Phosphoglycerate kinase from Tsukamurella: side-chain edits to a helical minibinder

The target is a protein listed as phosphoglycerate kinase, from Tsukamurella; the sequence used may be only one domain of it.

Target sequence: MDTLILLRHGKSAYPDKVKDHDRPLAQRGIRQAGLAGKAIRRYGHVVDLVLCSTAERARATLEQAAVDAPVRFVPKLYGATGEQILKIVDAERGDAATVLVVGHDPGLAEAAQILDPTFTFAKFPTSAFAVVEDGHAELHIPR

Starting binder, the first reference: MMTAAELKREIAAALEEARRLIAERKARGEPVRRLENQVRNLERAVEIVGDDIEPLQYILRAARRLVRSLQ

Computed backbone of the complex, before any changes:
Amino acid sequence: MDTLILLRHGKSAYPDKVKDHDRPLAQRGIRQAGLAGKAIRRYGHVVDLVLCSTAERARATLEQAAVDAPVRFVPKLYGATGEQILKIVDAERGDAATVLVVGHDPGLAEAAQILDPTFTFAKFPTSAFAVVEDGHAELHIPR
Amino acid sequence: MMTAAELKREIAAALEEARRLIAERKARGEPVRRLENQVRNLERAVEIVGDDIEPLQYILRAARRLVRSLQ
């Protein structure tokens, strides 16, 4: 398998009477998302395709991360299981060697564990990302 | 501890081996474009990170995993 980067959205806000799908990032989440983008670039990842959940917090995380790649917004990533995430990636990636998924727990952690059974994190911190290459997953927590 | 120059030489050697293994797959008629893109992305990664040791160490590990996956 090529490179799959699994990015959890930044920390969310909880304004009154906003449906979950539409919850925005908190200010801390905005800063976290920017740091995640810098961390991806610091390690030289050249992203060929982004698959992003339609949830507001995922879209805002992607915007702040400033990843320079084509983006497809995929409604099915909202609430996707790990298996569903991997099926979506397989269907969408074509010739893309590096795919970035912006999504949600627990689906992202499940996807990493399917690809690397030794991956033991049940949850990602907000704006953390796992890089999975050839069945090996590493978690990065931006600071 | 390896220097940035030493790391870059090791990455280049691993990527050259990856290209050789990809060429063998291509000669057998296997689809290789995604693998070719993976090598290109790792080469670009070295240019992006410059002399930053920790990212270069990561790229070397990734390049070596790629070679092993092709064997």

Every structure and every binding outcome described here comes from a computer model; none has been measured in the laboratory.

The first variant carries Val49Tyr, in helix 2 of the binder, and Ile59Met, in helix 3. It should bind the target far less avidly than the reference, by prediction. In the reference, Val49 rests against target Tyr43, and Ile59 only grazes the same residue. With both edits, the model no longer settles on a binding arrangement, so no new contacts can be read. A likely reason is size: Tyr49 is much bulkier than the valine it replaces. The reference stays as it was.

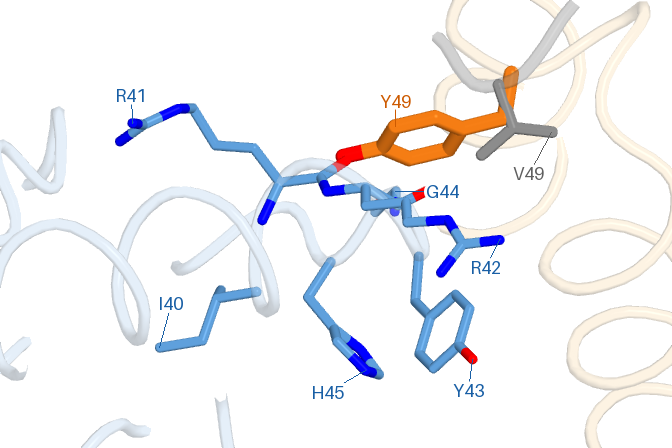
Val49Tyr, with the old side chain in gray, the new one in orange and target residues including Arg42, Tyr43 and Gly44 in blue, the variant laid onto the earlier design's pose. In every panel, a dashed line is a polar contact in that particular model; a bond that most other predictions lack is treated as absent in the text.

The next variant combines Val49Arg in helix 2 with Pro55Ile and Arg65Phe in helix 3. Verdict: strongly destabilizing for binding, as predicted. Val49 and Pro55 both lie against target Tyr43, while Arg65 forms a salt bridge with Glu133 and covers His136. The variant yields no dependable pose. Phe65 has no charge to offer Glu133, which may contribute, but the three edits cannot be separated. The reference is unchanged.

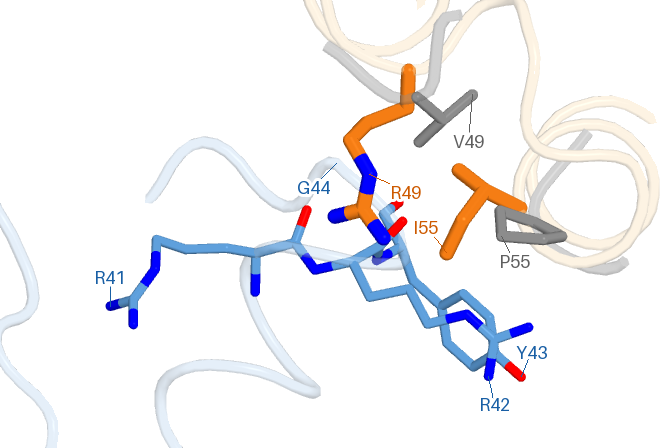
Val49Arg and Pro55Ile beside target Arg42, Tyr43 and Gly44, the variant laid onto the earlier design's pose.

Leu35Pro in helix 2 comes together with Glu54Ile and Ala62Glu in helix 3. Computed scoring places this variant far below the reference. Leu35 has no steady contact with the target. Glu54 pairs with target Arg42 and hydrogen-bonds to Tyr43, and Ala62 sits at the edge of Glu133. The bound arrangement is lost in the model. Charge offers a plausible reason: Ile54 cannot pair with Arg42, and Glu62 would bring a negative charge towards Glu133. The reference stands.

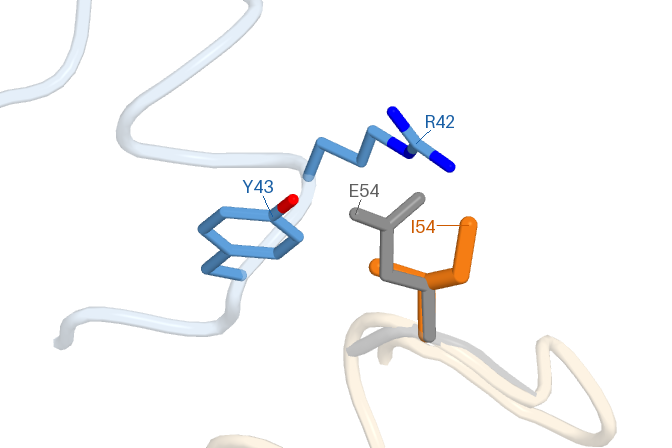
Glu54Ile beside target Arg42 and Tyr43, the variant laid onto the earlier design's pose.

Asn41Thr in helix 2 is paired with Arg65Gly in helix 3. This variant should bind the target far less avidly than the reference, the model predicts. Asn41 lies against target Val46, hydrogen-bonds to its backbone and also to Asp48; Arg65 holds Glu133 and His136. No reliable placement survives the two edits. Glycine has no side chain with which to replace arginine's charge and reach, a probable part of the loss. The reference is kept.

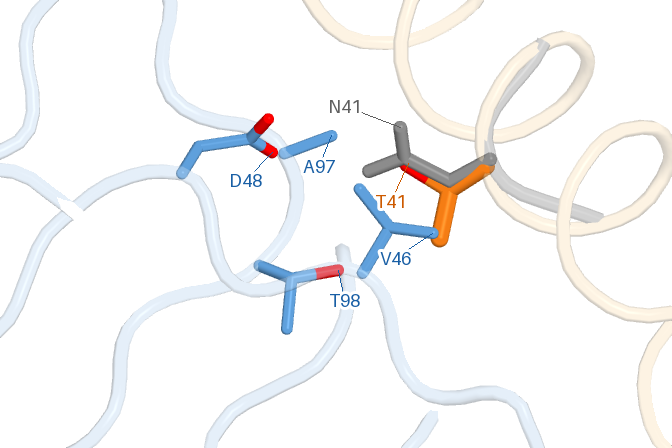
Asn41Thr near target Val46, Asp48 and Thr98, the variant laid onto the earlier design's pose.

Asp52Asn, in the loop between helices 2 and 3, is joined by Tyr58Glu in helix 3. Verdict: strongly destabilizing for binding, again a prediction. Asp52 has no steady target contact, whereas Tyr58 lies on target His45 and hydrogen-bonds to Glu133. The variant gives no trustworthy pose. Glu58 would put a negative charge where the target already has Glu133, so repulsion is a reasonable suspicion. The reference does not change.

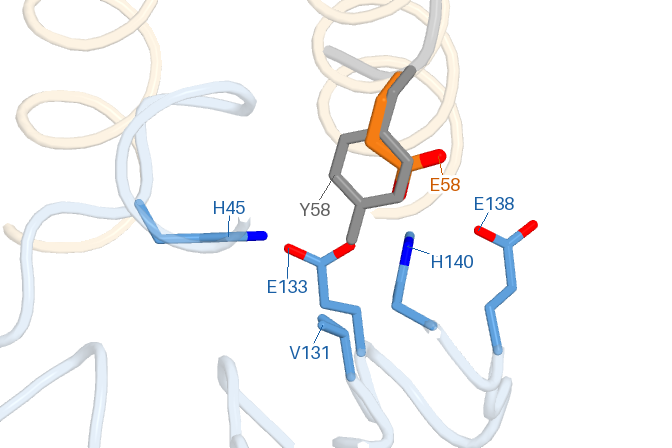
Tyr58Glu near target His45, Glu133 and His140, the variant laid onto the earlier design's pose.

Four edits come together here: Arg33Asn, Ala45Gly and Ile48Val in helix 2, and Tyr58Arg in helix 3. Computed scoring places the variant far below the reference. Arg33 covers target Asp95, Ala45 and Ile48 both rest on Gly44, and Tyr58 has the contacts with His45 and Glu133 already described. The model finds no convincing way to dock the variant. Arg58 is opposite in charge to Glu133, so simple repulsion from that residue does not explain the result; losing the aromatic ring may matter more. The reference remains.

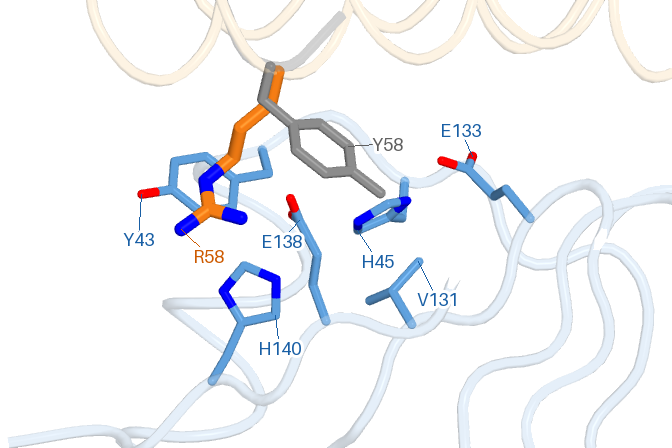
Tyr58Arg near target Tyr43, His45 and Glu133, the variant laid onto the earlier design's pose.

The next variant has Arg44Gln in helix 2, with Arg61Lys and Arg65Ser in helix 3. It should bind the target far less avidly than the reference, according to the model. Arg44 lies against target Val46, Arg61 makes marginal contact with Glu138, and Arg65 pairs with Glu133. The interface cannot be placed with any confidence. Ser65 is short and uncharged, so the loss of that salt bridge is a likely factor, though not an isolated one. The reference is retained.

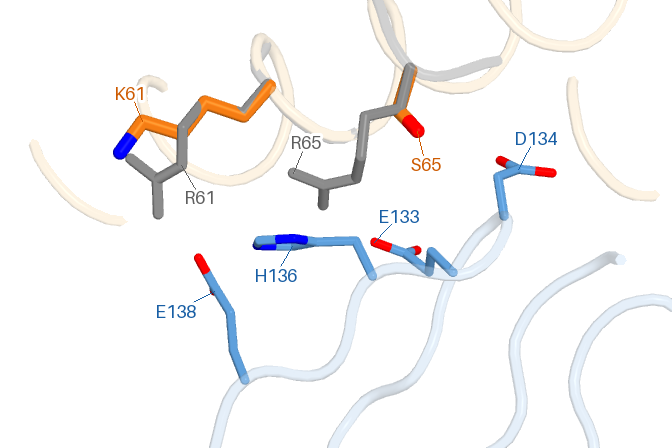
Arg65Ser and Arg61Lys near target Glu133, Asp134, His136 and Glu138, the variant laid onto the earlier design's pose.

Arg44Met in helix 2, Asp52Glu in the loop and Ala62Arg in helix 3 are made together. Verdict: strongly stabilizing for binding, as predicted. Met44 keeps the contact with target Val46. Glu52 forms a salt bridge with Arg42, and Arg62 forms one with Glu133 while also covering His45. Tyr58 shifts its hydrogen bond from Glu133 to His45, and Gln38 gains one to Thr3. Two new pairs of opposite charge probably help, but the credit belongs to the set. All three edits carry forward into the new reference.

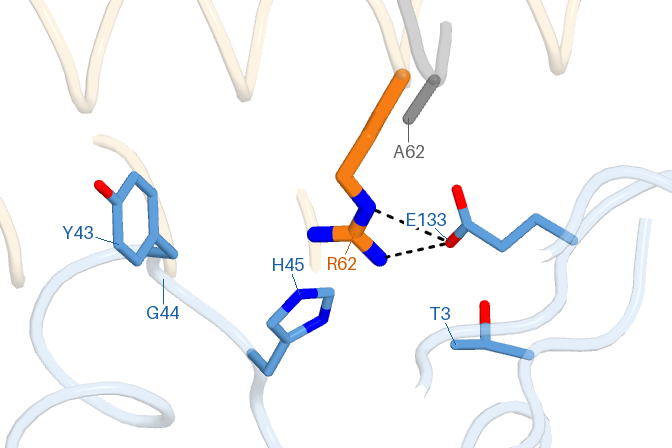
Ala62Arg near target His45 and Glu133.

Gln38Arg and Ala45Gly, both in helix 2, form the next variant. Computed scoring places it above the reference, a plain gain. Gln38 hydrogen-bonds to target Thr3 and to the backbone of Met1, and touches Ala97. Arg38 keeps the Met1 backbone bond, gives up Thr3 and gains a salt bridge with Asp134. Gly45 has only slight contact with Gly44 and Val46, less than Ala45 had, while Asn41 gains a hydrogen bond to Thr98. The new charge pair is the likeliest source of improvement. Both edits are carried forward in the new reference.

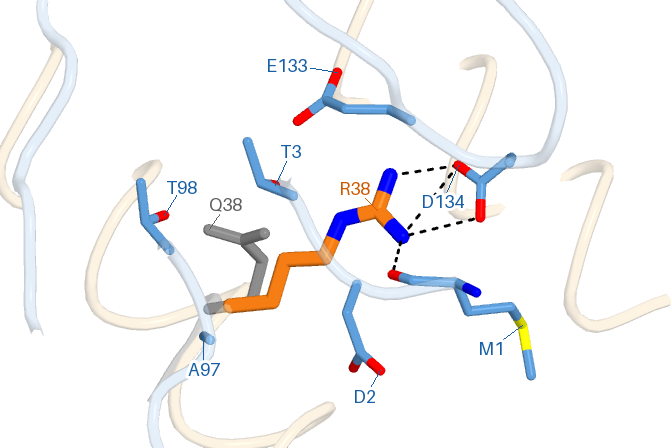
Gln38Arg near target Met1, Thr3, Glu133 and Asp134.

Met44Arg and Ile48Leu in helix 2 are combined with Ile59Asn in helix 3. The variant should bind the target about as the reference does, by prediction. Arg44 nearly loses the contact Met44 has with target Val46, and Leu48 trades Gly44 for a slight touch on Val46. Asn59, in contrast, gains a hydrogen bond to the backbone of Tyr43. Elsewhere, Arg61 loses a salt bridge with Glu138. The polar gain may offset the losses. The reference stays, so none of these edits is carried forward.

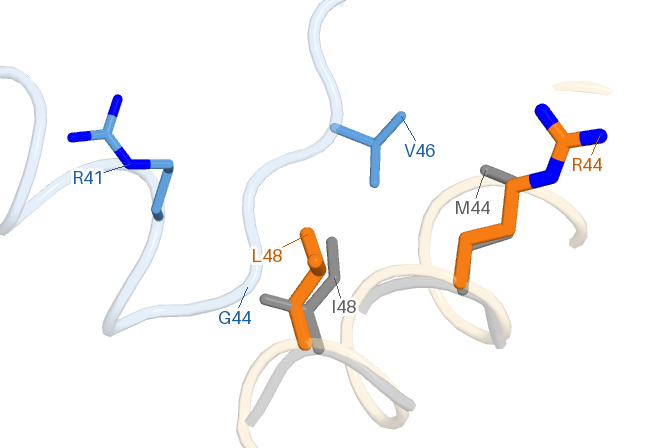
Ile48Leu and Met44Arg near target Arg41, Gly44 and Val46.

Arg40Tyr in helix 2 is made with Arg62Asp in helix 3. Verdict: strongly destabilizing for binding, in the model's estimate. In the reference, Arg40 pairs with target Asp48 and Arg62 with Glu133. The variant has no pose worth interpreting. Both edits remove a positive charge facing an acid, and Asp62 replaces it with a negative one, which would be expected to repel Glu133. The reference is untouched.

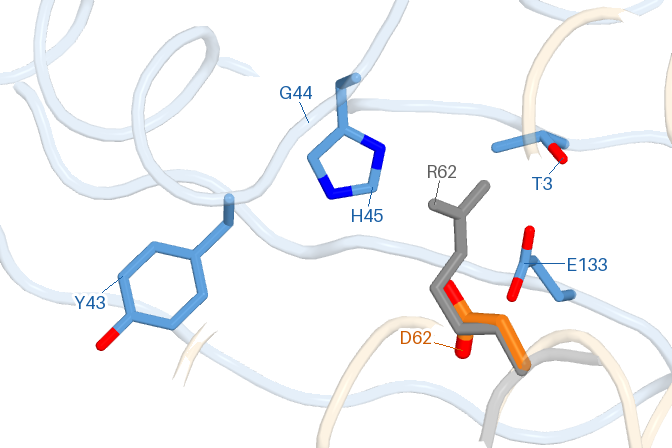
Arg62Asp near target His45 and Glu133, the variant laid onto the earlier design's pose.

Three helix 3 edits come next: Glu54Asp, Tyr58Phe and Arg65His. Computed scoring places the variant below the reference, a plain drop. The pose survives, so the contacts can be compared. Asp54 loses the hydrogen bond Glu54 makes to target Tyr43. Phe58 still covers Tyr43 and His45, but loses the hydrogen bond to His45 and the contact with His140. His65 gains a hydrogen bond to Asp134 and gives up His136. The lost polar contacts on Tyr43 and His45 probably outweigh that gain. The reference holds.

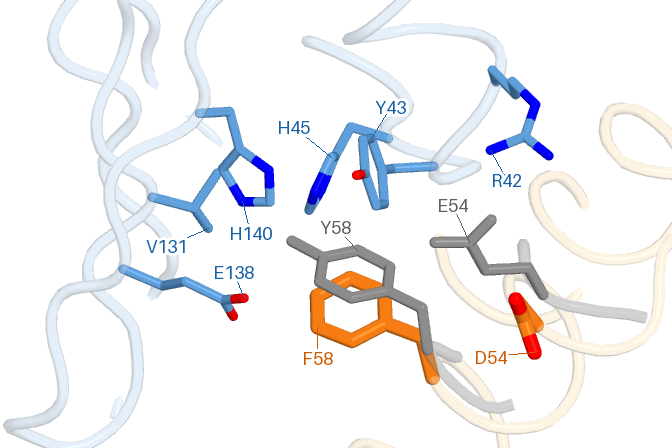
Tyr58Phe and Glu54Asp near target Arg42, Tyr43, His45 and His140.

Asn41Leu in helix 2 joins Tyr58Lys and Arg62Lys in helix 3. This variant should bind the target far less avidly than the reference, the model predicts. Asn41 hydrogen-bonds to target Asp48, Thr98 and the Val46 backbone; Tyr58 covers Tyr43, His45 and His140; Arg62 pairs with Glu133. No stable arrangement is recovered. Leu41 is nonpolar and cannot make those hydrogen bonds, one probable cause among three edits. The reference is kept.

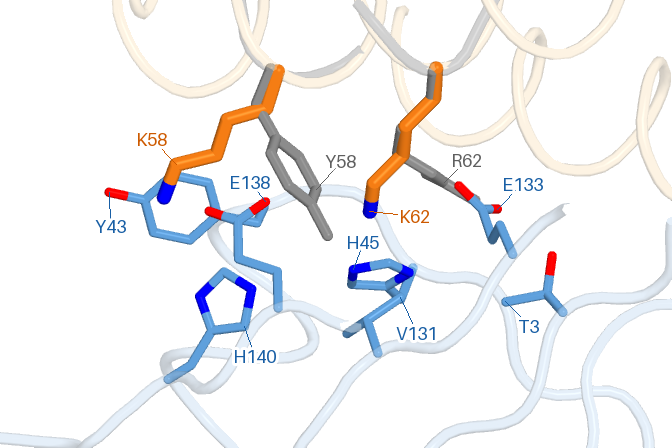
Arg62Lys and Tyr58Lys near target Tyr43, His45, Glu133 and His140, the variant laid onto the earlier design's pose.

Pro31Ser in a loop, Val49Ile in helix 2, and Ile59Asn and Leu66Trp in helix 3 make up the next variant. Verdict: stabilizing for binding by prediction, a plain gain. Residue 31 has no steady target contact before or after. Ile49 keeps target Tyr43 and adds Gly44. Asn59 hydrogen-bonds to the Tyr43 backbone, and Trp66 lies firmly against Asp134, where Leu66 had only slight contact. Larger side chains at 49 and 66 plausibly add contact area, though no single edit can be credited. All four carry forward into the new reference.

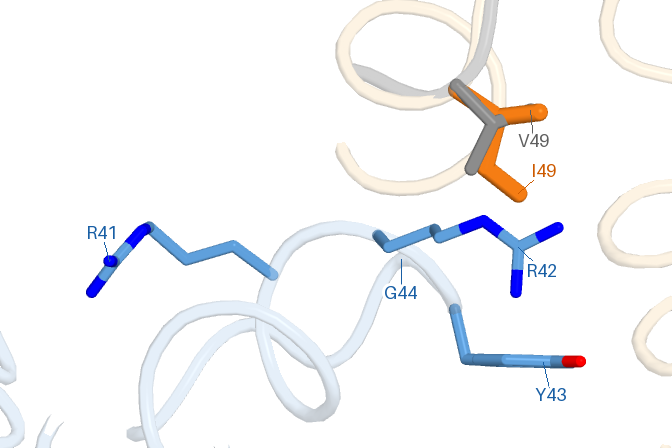
Val49Ile near target Arg42, Tyr43 and Gly44.

Arg38Ile in helix 2 is paired with Arg62His in helix 3. Computed scoring places the variant far below the reference. Arg38 forms salt bridges with target Glu133 and Asp134; Ile38 touches Met1 and Ala97 instead. His62 keeps a hydrogen bond to Glu133 but loses the salt bridge and the contact with His45. Hydrogen bonds from Asn41 to Thr98 and from Tyr58 to His45 also vanish. Less positive charge against this acidic patch is the likely reason. The reference stays.

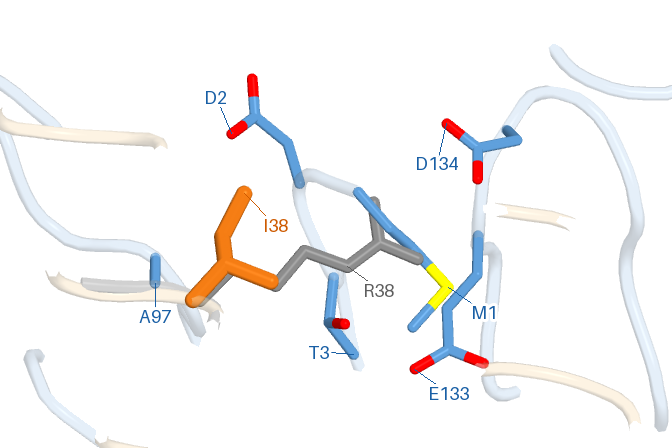
Arg38Ile near target Met1, Ala97, Glu133 and Asp134.

Arg33Ile, Arg34His and Ile49Leu in helix 2 are made with Arg61Gln in helix 3. The variant should bind the target less avidly than the reference, a plain predicted loss. Ile33 still touches target Asp95 but loses its salt bridge. Arg34 pairs with Asp2 and hydrogen-bonds to the Gly94 backbone, despite lying close to the like-charged Arg93; His34 keeps only faint contacts. Leu49 loses Tyr43. Arg65 regains a salt bridge with Glu133, which evidently does not compensate. Lost charge pairing near Asp2 and Asp95 probably weighs most. The reference is unchanged.

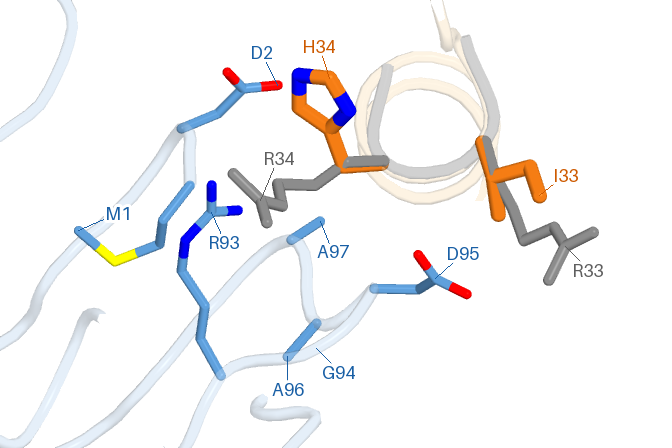
Arg34His and Arg33Ile near target Asp2, Arg93, Gly94 and Asp95.

Asn41Arg and Ile49Val in helix 2 are combined with Asn59Ile and Arg62Ala in helix 3. Verdict: strongly destabilizing for binding, as predicted. Asn41 has the hydrogen bonds to target Val46, Asp48 and Thr98, Asn59 the one to Tyr43, and Arg62 the salt bridge with Glu133. The model cannot place the variant reliably. Val49, Ile59 and Ala62 all occur in the starting binder, which does have a predicted pose, so the much larger, charged Arg41 draws suspicion without being proved responsible. The reference stands.

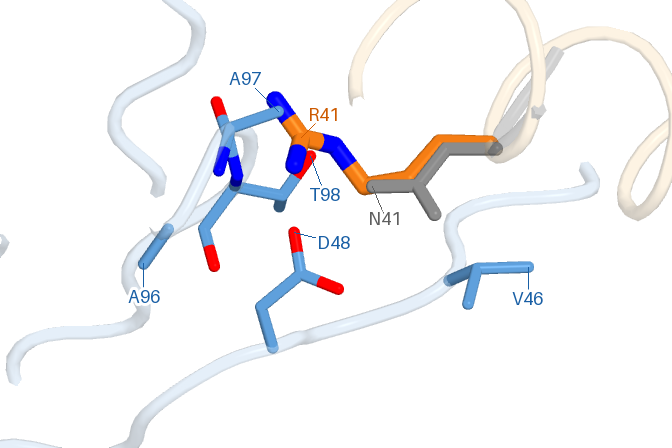
Asn41Arg near target Val46, Asp48 and Thr98, the variant laid onto the earlier design's pose.

The best design overall is the variant that introduced Ile49, Asn59 and Trp66, built on the earlier gains. It is predicted to bind far better than the starting binder.

Final binder sequence: MMTAAELKREIAAALEEARRLIAERKARGESVRRLENRVRNLEMGVEIIGDEIEPLQYNLRRARRWVRSLQ

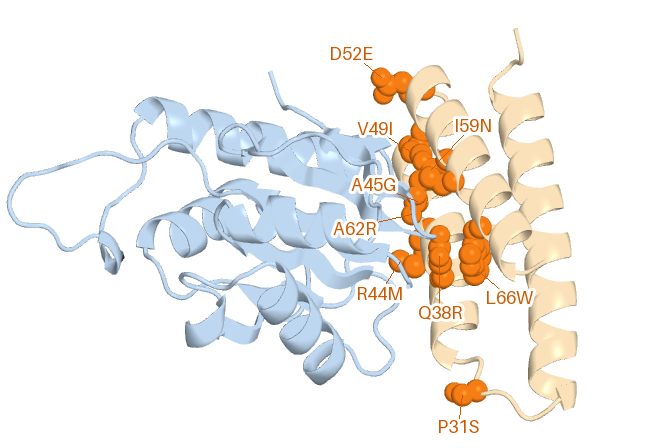
The whole final complex, with the target in pale blue, the binder in pale orange and the side chains that differ from the start as orange spheres.

What this target wants, so far as the predictions show, is positive charge set against its acids. They favor arginine at 33 and 34, facing Asp95 and Asp2, and at 38 and 62, facing Glu133 and Asp134. At 62, every variant with glutamate, aspartate, lysine, histidine or a return to alanine falls far behind, always alongside other edits. Arginine at 65 also looks worth keeping: phenylalanine, glycine, serine and histidine all appear in losing variants.

Around target Arg42 and Tyr43, the predictions favor glutamate at 52 and 54, a medium-sized aliphatic residue at 49, with isoleucine the best tried, and asparagine at 59. Tyrosine at 58 combines an aromatic face with a hydrogen bond; charged replacements accompany large losses, and phenylalanine a smaller one. Asparagine at 41 should stay small and polar, although threonine also fails there, in company with Arg65Gly. Tryptophan at 66 is promising but tried only once, and position 44 is unsettled, since methionine and arginine score alike in one mixed variant.

The main things to avoid are acids facing Glu133, short or nonpolar replacements for the pairing arginines, and bulk or charge at 49. Because every variant combines edits, these remain leads, best tested one substitution at a time.